Researcher: The starting design is a 63-residue minibinder against RutF, a flavin reductase (DIM6/NTAB) family NADH-FMN oxidoreductase from Pseudomonadota.

The target sequence is: MRQIAAARAYRILESGPILMVCTHDGVRPNIMTMGFHMMIQHAPPLIGCVIGPWDHSFAALNKTGQCVLAVPGADLARTVVDVGNCSGVAVDKFECFGLATARPAKVNVPLLSDCLYNIECVMHDNTMVDKYQLFILKAVAIWSNDSRRERRYLHHHGDGTFTADGERFDLQDRMTQWKQFQVDL

The starting binder is: NEADKTLLRSALREIEEYPDEGELATPKGRDKARAVILMFKDSDDPEVQRLYRETLAALEASQ

Predicted complex (target, then binder):
């Protein structure tokens, strides 16, 4: 995987893919799936994420202020579902589901090397966590895995069904009011 | 500890406002929620202890 500018977070997340969230509580890493995210700001890159208190990831993120947002390609759809639905397992989910990890640059949380992107995040604003379970995170490093052949994102419909990305249109020439998309892309 | 208080306040709010939704909709999910709340039973912070007792009582009352 290679690093790309953290300010490119909006280009990765704005379309709303299902994510995997990695955390580390100081003793062991954890992983969950999460679909409730939004870009808050382009630069510095701020990301809103909703994570409920019943997942161990909430406690780990709230305590350490660190996580990794990993973006799976559509070929990982079954892995995404299995991670989110592992019932009665008292084992390491990373080993159980064959999740290859890699060393981060900025945080103390493992990357998922089979994902298209990994976004290392730190806590920026936690004032809405107790009311809305809303963590405002700052992207501090981004990794791109350019070797993956399947490049389509996976989108959860909220009911266990998913759609992979459809047709891509390049309309950059028509974006005349937003020239920053043409210059800094 | 502020992180512990934040977790318990978030948990208490969910139990009071949405006692039959998401994780709280199933016995397995409620068992998971109980296990999370019980992590704080031995805290030496008086406010964490108050939130722990209130949150656990709210969970059991919503059954």
């Amino acid at each position: 995987m290679r690093q790309i500018a953290a300010a490119r977070a909006y280009r990765i997340l704005e379309s709303g893919p299902i994510l995997m969230v990695c955390t580390h509580d100081g003793v062991r890493p954890n992983i969950m799936t999460m679909g409730f995210h939004m870009m808050i700001q382009h630069a510095p890159p701020l990301i809103g994420c909703v994570i409920g208190p019943w997942d161990h990831s909430f406690a780990a993120l709230n305590k350490t202020g660190q996580c990794v947002l990993a973006v799976p390609g559509a070929d990982l759809a079954r892995t995404v579902v299995d991670v989110g639905n592992c019932s009665g397992v008292a084992v390491d989910k990373f080993e159980c589901f064959g999740l290859a990890t890699a060393r981060p640059a900025k945080v103390n949380v493992p990357l998922l090397s089979d994902c298209l992107y990994n976004i290392e995040c730190v806590m920026h604003d936690n004032t809405m966590v107790d009311k809305y379970q809303l963590f405002i995170l700052k992207a501090v490093a981004i990794w791109s895995n350019d070797s993956r052949r399947e490049r389509r994102y996976l989108h959860h419909h909220g009911d266990g069904t998913f759609t992979a990305d459809g047709e891509r249109f390049d309309l950059q020439d028509r974006m005349t009011q937003w020239k920053q998309f043409q210059v800094d892309l | 500890n502020e992180a512990d208080k934040t977790l318990l306040r978030s948990a208490l709010r969910e139990i009071e406002e949405y006692p039959d939704e998401g994780e709280l909709a199933t016995p397995k999910g409620r068992d998971k929620a109980r296990a999370v709340i019980l992590m704080f039973k031995d805290s030496d912070d008086p406010e964490v202890q108050r939130l722990y007792r209130e949150t656990l009582a709210a969970l059991e009352a919503s059954q």

How does it sit?

Modeller: Every structure and every change in binding here comes from computation, not measurement. The binder's first helix lies along the target, with Ala3 and Thr6 at target Asn62, Leu7 against target Pro53, Phe58 and Ala59, and Ser10 and Arg13 by the target loop carrying Asp130, Lys131 and Gln133. Trp54, on another target loop, is surrounded by the binder's Ala11, Glu14 and Ile15 from helix 1, Glu23 and Leu24 from the loop, and Lys32, Ala33, Val36 and Ile37 from helix 2. This design is our first template, the running best against which each mutant is judged.

Researcher: Would the A3S/E23M mutant be expected to hurt the binder's grip?

Modeller: No, predicted binding holds steady. Near the start of helix 1, Ser3 still touches target Asn62 but lacks alanine's backbone hydrogen bond to it. In the loop, Met23 lies against target Trp54 as glutamate does. Binder Arg9 replaces Thr6 against target Asp130, and binder Leu24 leaves Trp54. These shifts may be minor or may cancel, and neither mutation is kept.

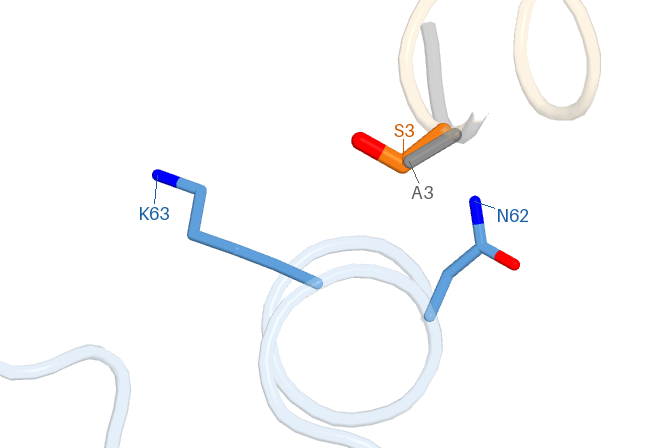
A3S beside target Asn62 and Lys63, with the old side chain gray, the new one orange and target residues blue. These views use one predicted model apiece and draw its polar contacts as dashes; some don't hold up in repeat predictions, and the text doesn't count them.

Researcher: Is the A33P mutant predicted to hold on more tightly?

Modeller: Seemingly not; its modelled grip stays similar. Proline keeps alanine's contact with target Trp54, though binder Leu24 loses its own. Proline can disturb a helix, but this compact side chain appears tolerated here in helix 2. The template keeps Ala33.

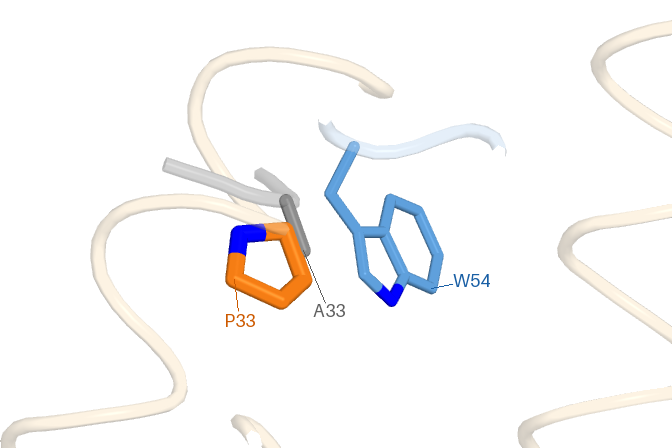
A33P beside target Trp54.

Researcher: Does T6I/E14V improve predicted binding?

Modeller: Yes, it does. In helix 1, Thr6 touches target Asn62, Val129 and Asp130, whereas Ile6 rests on Val129 alone. Val14 gives up glutamate's hydrogen bonds to target Trp54 and Gln133 and sits against Pro53 and Trp54. Binder Lys32 gains a salt bridge to target Asp55, while binder Ala11 leaves Pro53. Matching nonpolar side chains to nonpolar surfaces plausibly helps, though neither mutation can be credited alone. Both enter the template.

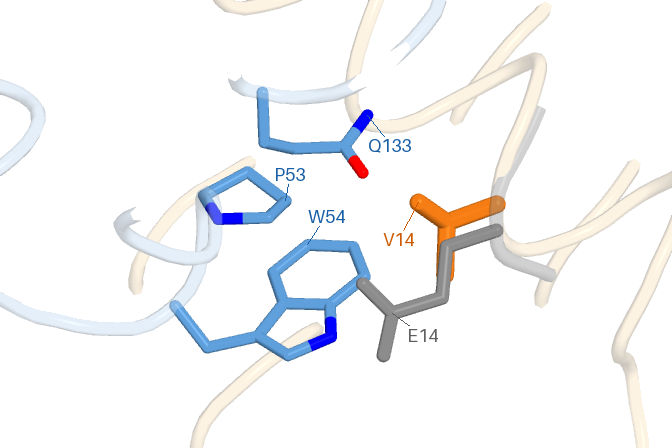
E14V with target Pro53, Trp54 and Gln133.

Researcher: Does V36L reduce the binder's modelled hold?

Modeller: Yes, the predicted hold is greatly reduced. Leucine still meets target Trp54 from helix 2, as valine does, but binder Lys32 loses its salt bridge to target Asp55. The longer side chain may shift how the helix sits against the tryptophan. Val36 stays.

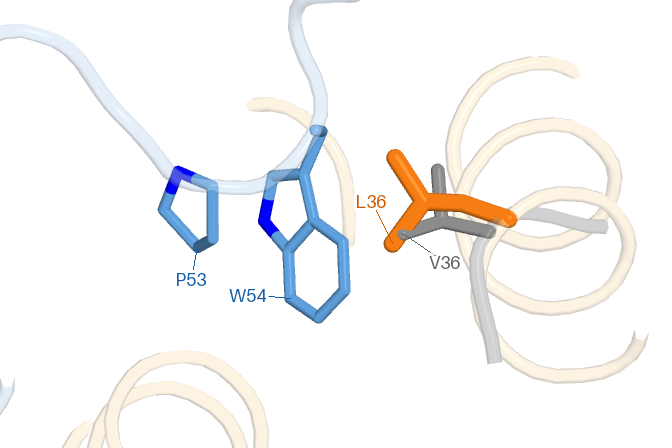
V36L with target Pro53 and Trp54.

Researcher: Would A11V/A33F hurt the predicted grip?

Modeller: Yes, it is expected to weaken binding severely. Both alanines touch target Trp54, one from each helix. The mutant cannot be placed reliably on the target, so its contacts are unknown. Larger side chains may crowd the space the tryptophan needs, but either mutation could be responsible. Both are dropped.

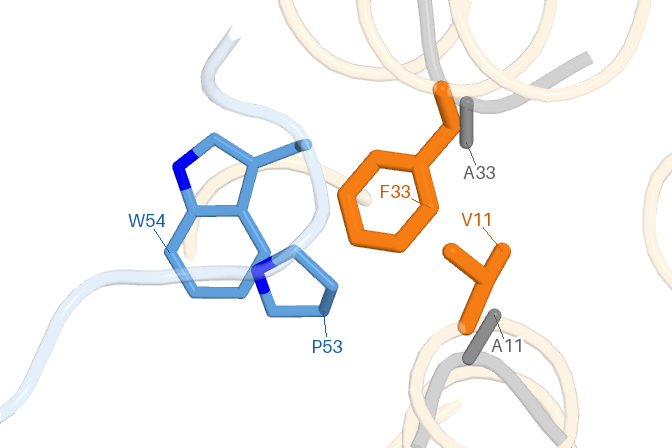
A11V/A33F with target Pro53 and Trp54.

Researcher: Should the R9Y/K32V mutant hold on more tightly in the model?

Modeller: Seemingly not; its predicted grip loosens. In the template, Arg9 on helix 1 forms a salt bridge with target Asp130, while Lys32 on helix 2 pairs with target Asp55 and leans on Trp54. Tyr9 only grazes Asp130, and Val32 hardly reaches Trp54. Removing positive charges opposite these aspartates is a likely cost. The template is unchanged.

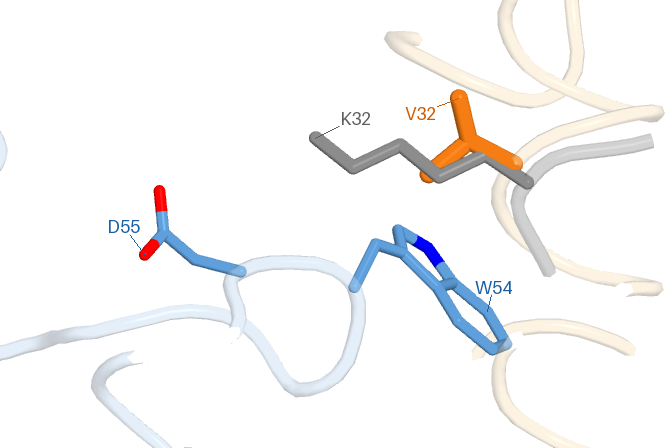
K32V with target Trp54 and Asp55.

Researcher: Does I6K improve computed binding?

Modeller: No, it makes predicted binding much worse. Ile6 rests against target Val129. Lysine instead reaches target Asn126, hydrogen bonding to its backbone, and forms a salt bridge with Asp130. Binder Arg9 also settles against Asp130, while binder Leu24 leaves target Trp54. The new polar contacts apparently cannot replace the nonpolar ones, perhaps because they compete with water. Ile6 stays.

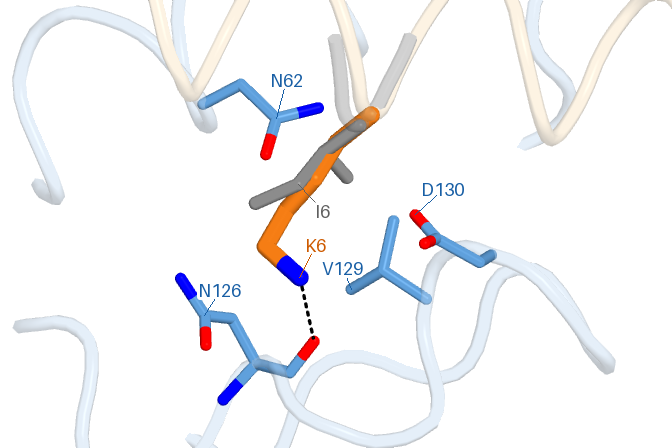
I6K with target Asn62, Asn126, Val129 and Asp130.

Researcher: Is A3P/L7F expected to reduce the binder's hold?

Modeller: Yes, the computed hold falls sharply. On helix 1 of the template, Ala3 makes a backbone hydrogen bond to target Asn62, and Leu7 fits against the target helix at Phe58 and Ala59. The mutant has no trustworthy bound arrangement to compare. Phenylalanine might be too bulky, or proline might alter the start of the helix. Neither is kept.

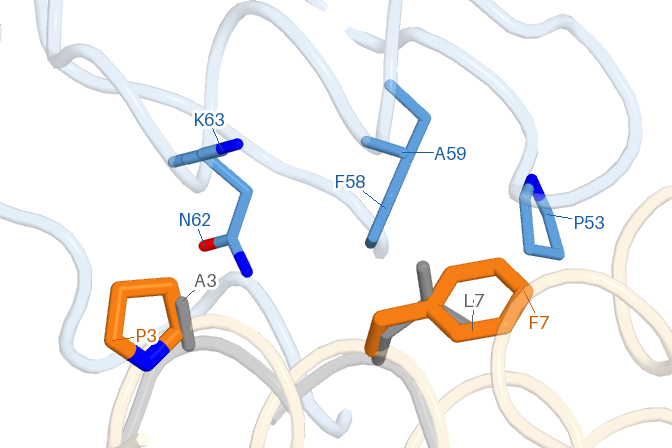
A3P/L7F with target Pro53, Phe58, Ala59, Asn62 and Lys63.

Researcher: Would K32W hurt the modelled grip?

Modeller: Yes, it is predicted to weaken binding. Trp32 hydrogen bonds to the backbone of target Trp54 and touches His56, but lysine's packing against Trp54 and its salt bridge to Asp55 are gone. Together with the earlier valine mutant, this suggests that a long, positive side chain suits the spot. Lys32 stays.

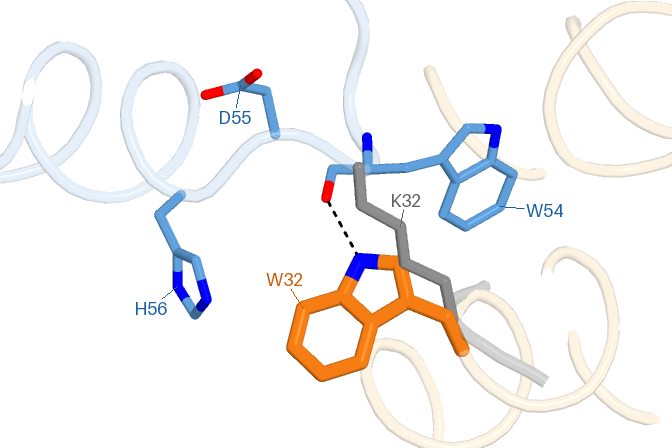
K32W with target Trp54, Asp55 and His56.

Researcher: Is the L7D/V14I mutant expected to bind more tightly?

Modeller: Seemingly not; its predicted grip loosens a great deal. Asp7 keeps leucine's contacts with target Phe58 and Ala59 and adds a hydrogen bond to Asn62. Ile14 stays on target Trp54 but trades Pro53 for Gln133. Binder Ala3 and Ser10 lose their hydrogen bonds to Asn62 and Gln133, and binder Ile37 leaves Trp54. A charge against a nonpolar patch may be costly, though isoleucine could contribute. Both are dropped.

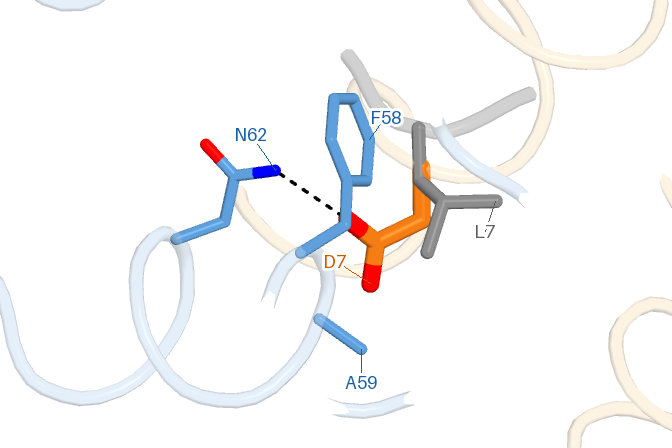
L7D with target Phe58, Ala59 and Asn62.

Researcher: Does S10A improve predicted binding?

Modeller: Yes, the prediction improves. In helix 1, Ser10 touches target Asp130 and hydrogen bonds to Gln133. Alanine loses that bond, keeps Asp130 and gains contact with target Phe58. A small nonpolar group probably suits the aromatic ring better than a hydroxyl does, and alanine also favors a helix. Ala10 joins the template.

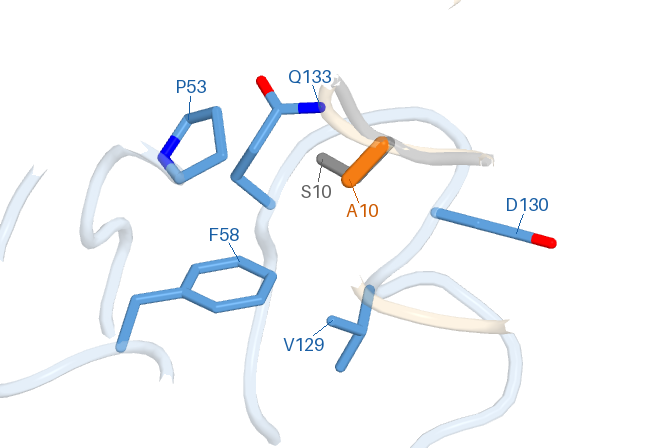
S10A with target Pro53, Phe58, Val129, Asp130 and Gln133.

Researcher: Does I6K/A33L reduce the computed hold?

Modeller: Yes, the predicted hold is far weaker. Lys6 exchanges isoleucine's contacts, now target Asn62 and Val129, for Asn126 and a hydrogen bond to its backbone. Leu33 reaches target Pro53 as well as Trp54, but binder Ala11 and Ile15 lose Trp54, and Val14 loses Pro53. Leucine may push helix 1 away, although I6K is already damaging alone in the earlier template. Neither is carried forward.

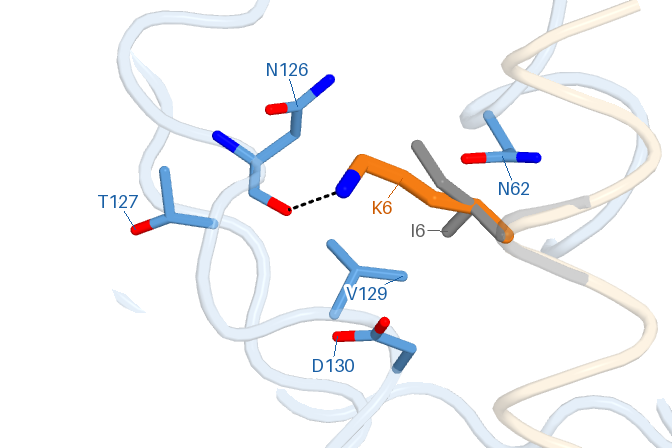
I6K with target Asn62, Asn126, Thr127, Val129 and Asp130.

Researcher: Would A11I/R13E be expected to hurt the grip?

Modeller: Yes, modelled binding weakens greatly. On helix 1, Ile11 adds target Pro53 to alanine's Trp54 contact. Glu13 still touches target Lys131 but lacks arginine's hydrogen bond to its backbone. Binder Leu7 shifts from target Ala59 to Pro53, binder Ile15 leaves Trp54, and binder Lys32 loses its salt bridge. Crowding at position 11 would fit the earlier valine mutant too, but neither isolates it, and the charge reversal may matter. The template stands.

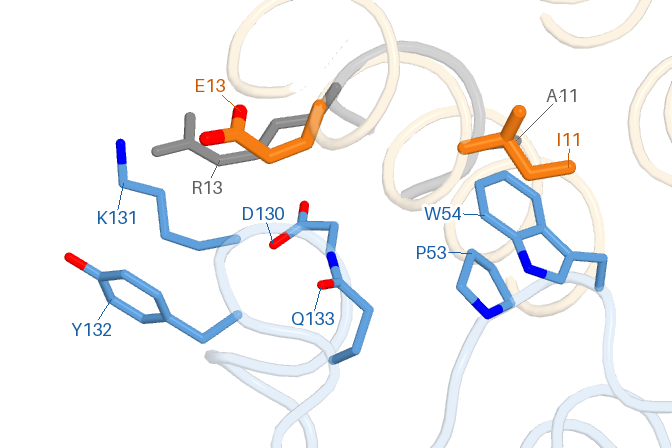
A11I/R13E with target Pro53, Trp54 and Asp130 through Gln133.

Researcher: Is the R9K mutant predicted to hold on more tightly?

Modeller: Seemingly not; its computed grip stays similar. In this template Arg9 only brushes target Asp130, and lysine does likewise, with the same charge. Binder Glu23 comes near the similarly negative target Asp55, with no evident net cost. Arg9 stays.

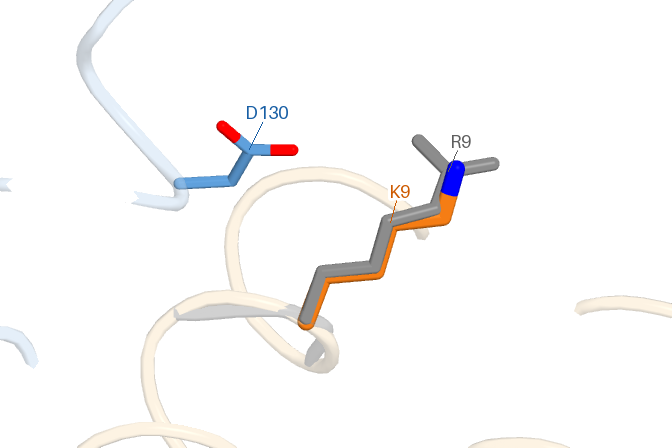
R9K beside target Asp130.

Researcher: Does V36L improve predicted binding now that the template has Ala10?

Modeller: No, it makes modelled binding worse. Leu36 keeps valine's contact with target Trp54, but binder Lys32 loses both Trp54 and its salt bridge to target Asp55. That bridge breaks in both templates, suggesting that leucine displaces the lysine one helical turn away. Val36 is retained.

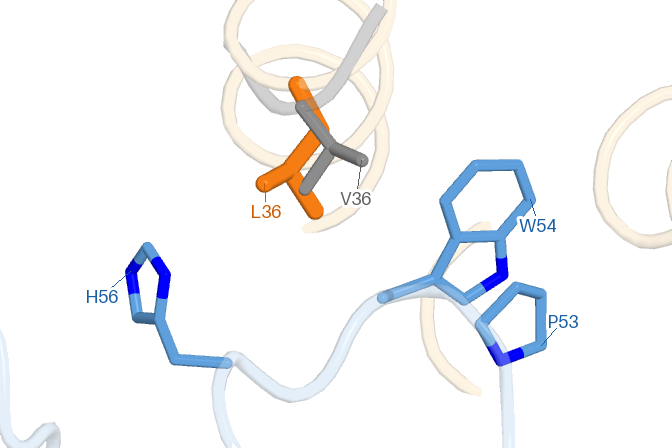
V36L with target Pro53, Trp54 and His56.

Researcher: Does L7Q reduce the binder's modelled hold?

Modeller: No, the predicted hold becomes firmer. Glutamine preserves leucine's contacts with target Phe58 and Ala59 and adds a hydrogen bond to the backbone of target Pro53. Uncharged, unlike aspartate, and slimmer than phenylalanine, it seems able to lie along the patch while its amide reaches a polar partner. Gln7 enters the template.

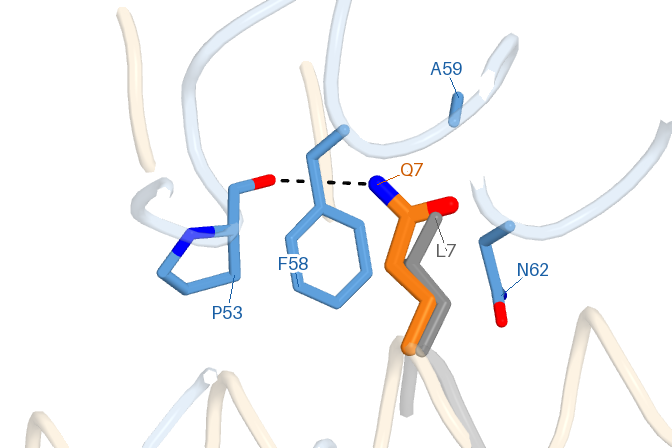
L7Q with target Pro53, Phe58, Ala59 and Asn62.

Researcher: Which design is best overall?

Modeller: The one carrying T6I/L7Q/S10A/E14V. It is predicted to bind far better than the start, and its interface is modelled with confidence.

Its sequence is: NEADKIQLRAALRVIEEYPDEGELATPKGRDKARAVILMFKDSDDPEVQRLYRETLAALEASQ

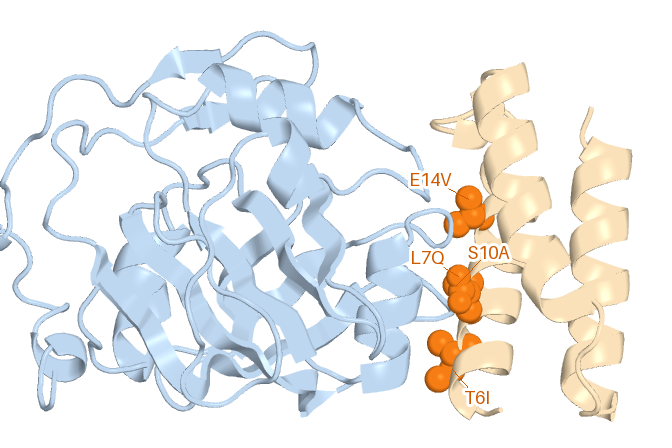
The whole final complex, with the target pale blue, the binder pale orange and side chains that differ from the start as orange spheres.

Researcher: What does this target want from a binder?

Modeller: The predictions favor a close, largely nonpolar pocket around target Trp54, built from binder Ala11, Val14, Ile15, Leu24, Ala33, Val36 and Ile37, with Lys32 alongside to pair with target Asp55. Along helix 1, they favor a hydrophobic Ile6 against target Val129, a neutral Gln7 reaching the backbone of target Pro53, and a small Ala10 by target Phe58. Binder Ala3 and Arg13 add contacts with target Asn62 and Lys131.

They argue against lysine at binder position 6, leucine at 36 and giving up Lys32. More tentatively, because those mutations come in pairs, they disfavor bulk at 11 or 33 and aspartate or phenylalanine at 7. An added hydrogen bond appears to help when the surrounding nonpolar fit survives, and to be a poor substitute for it.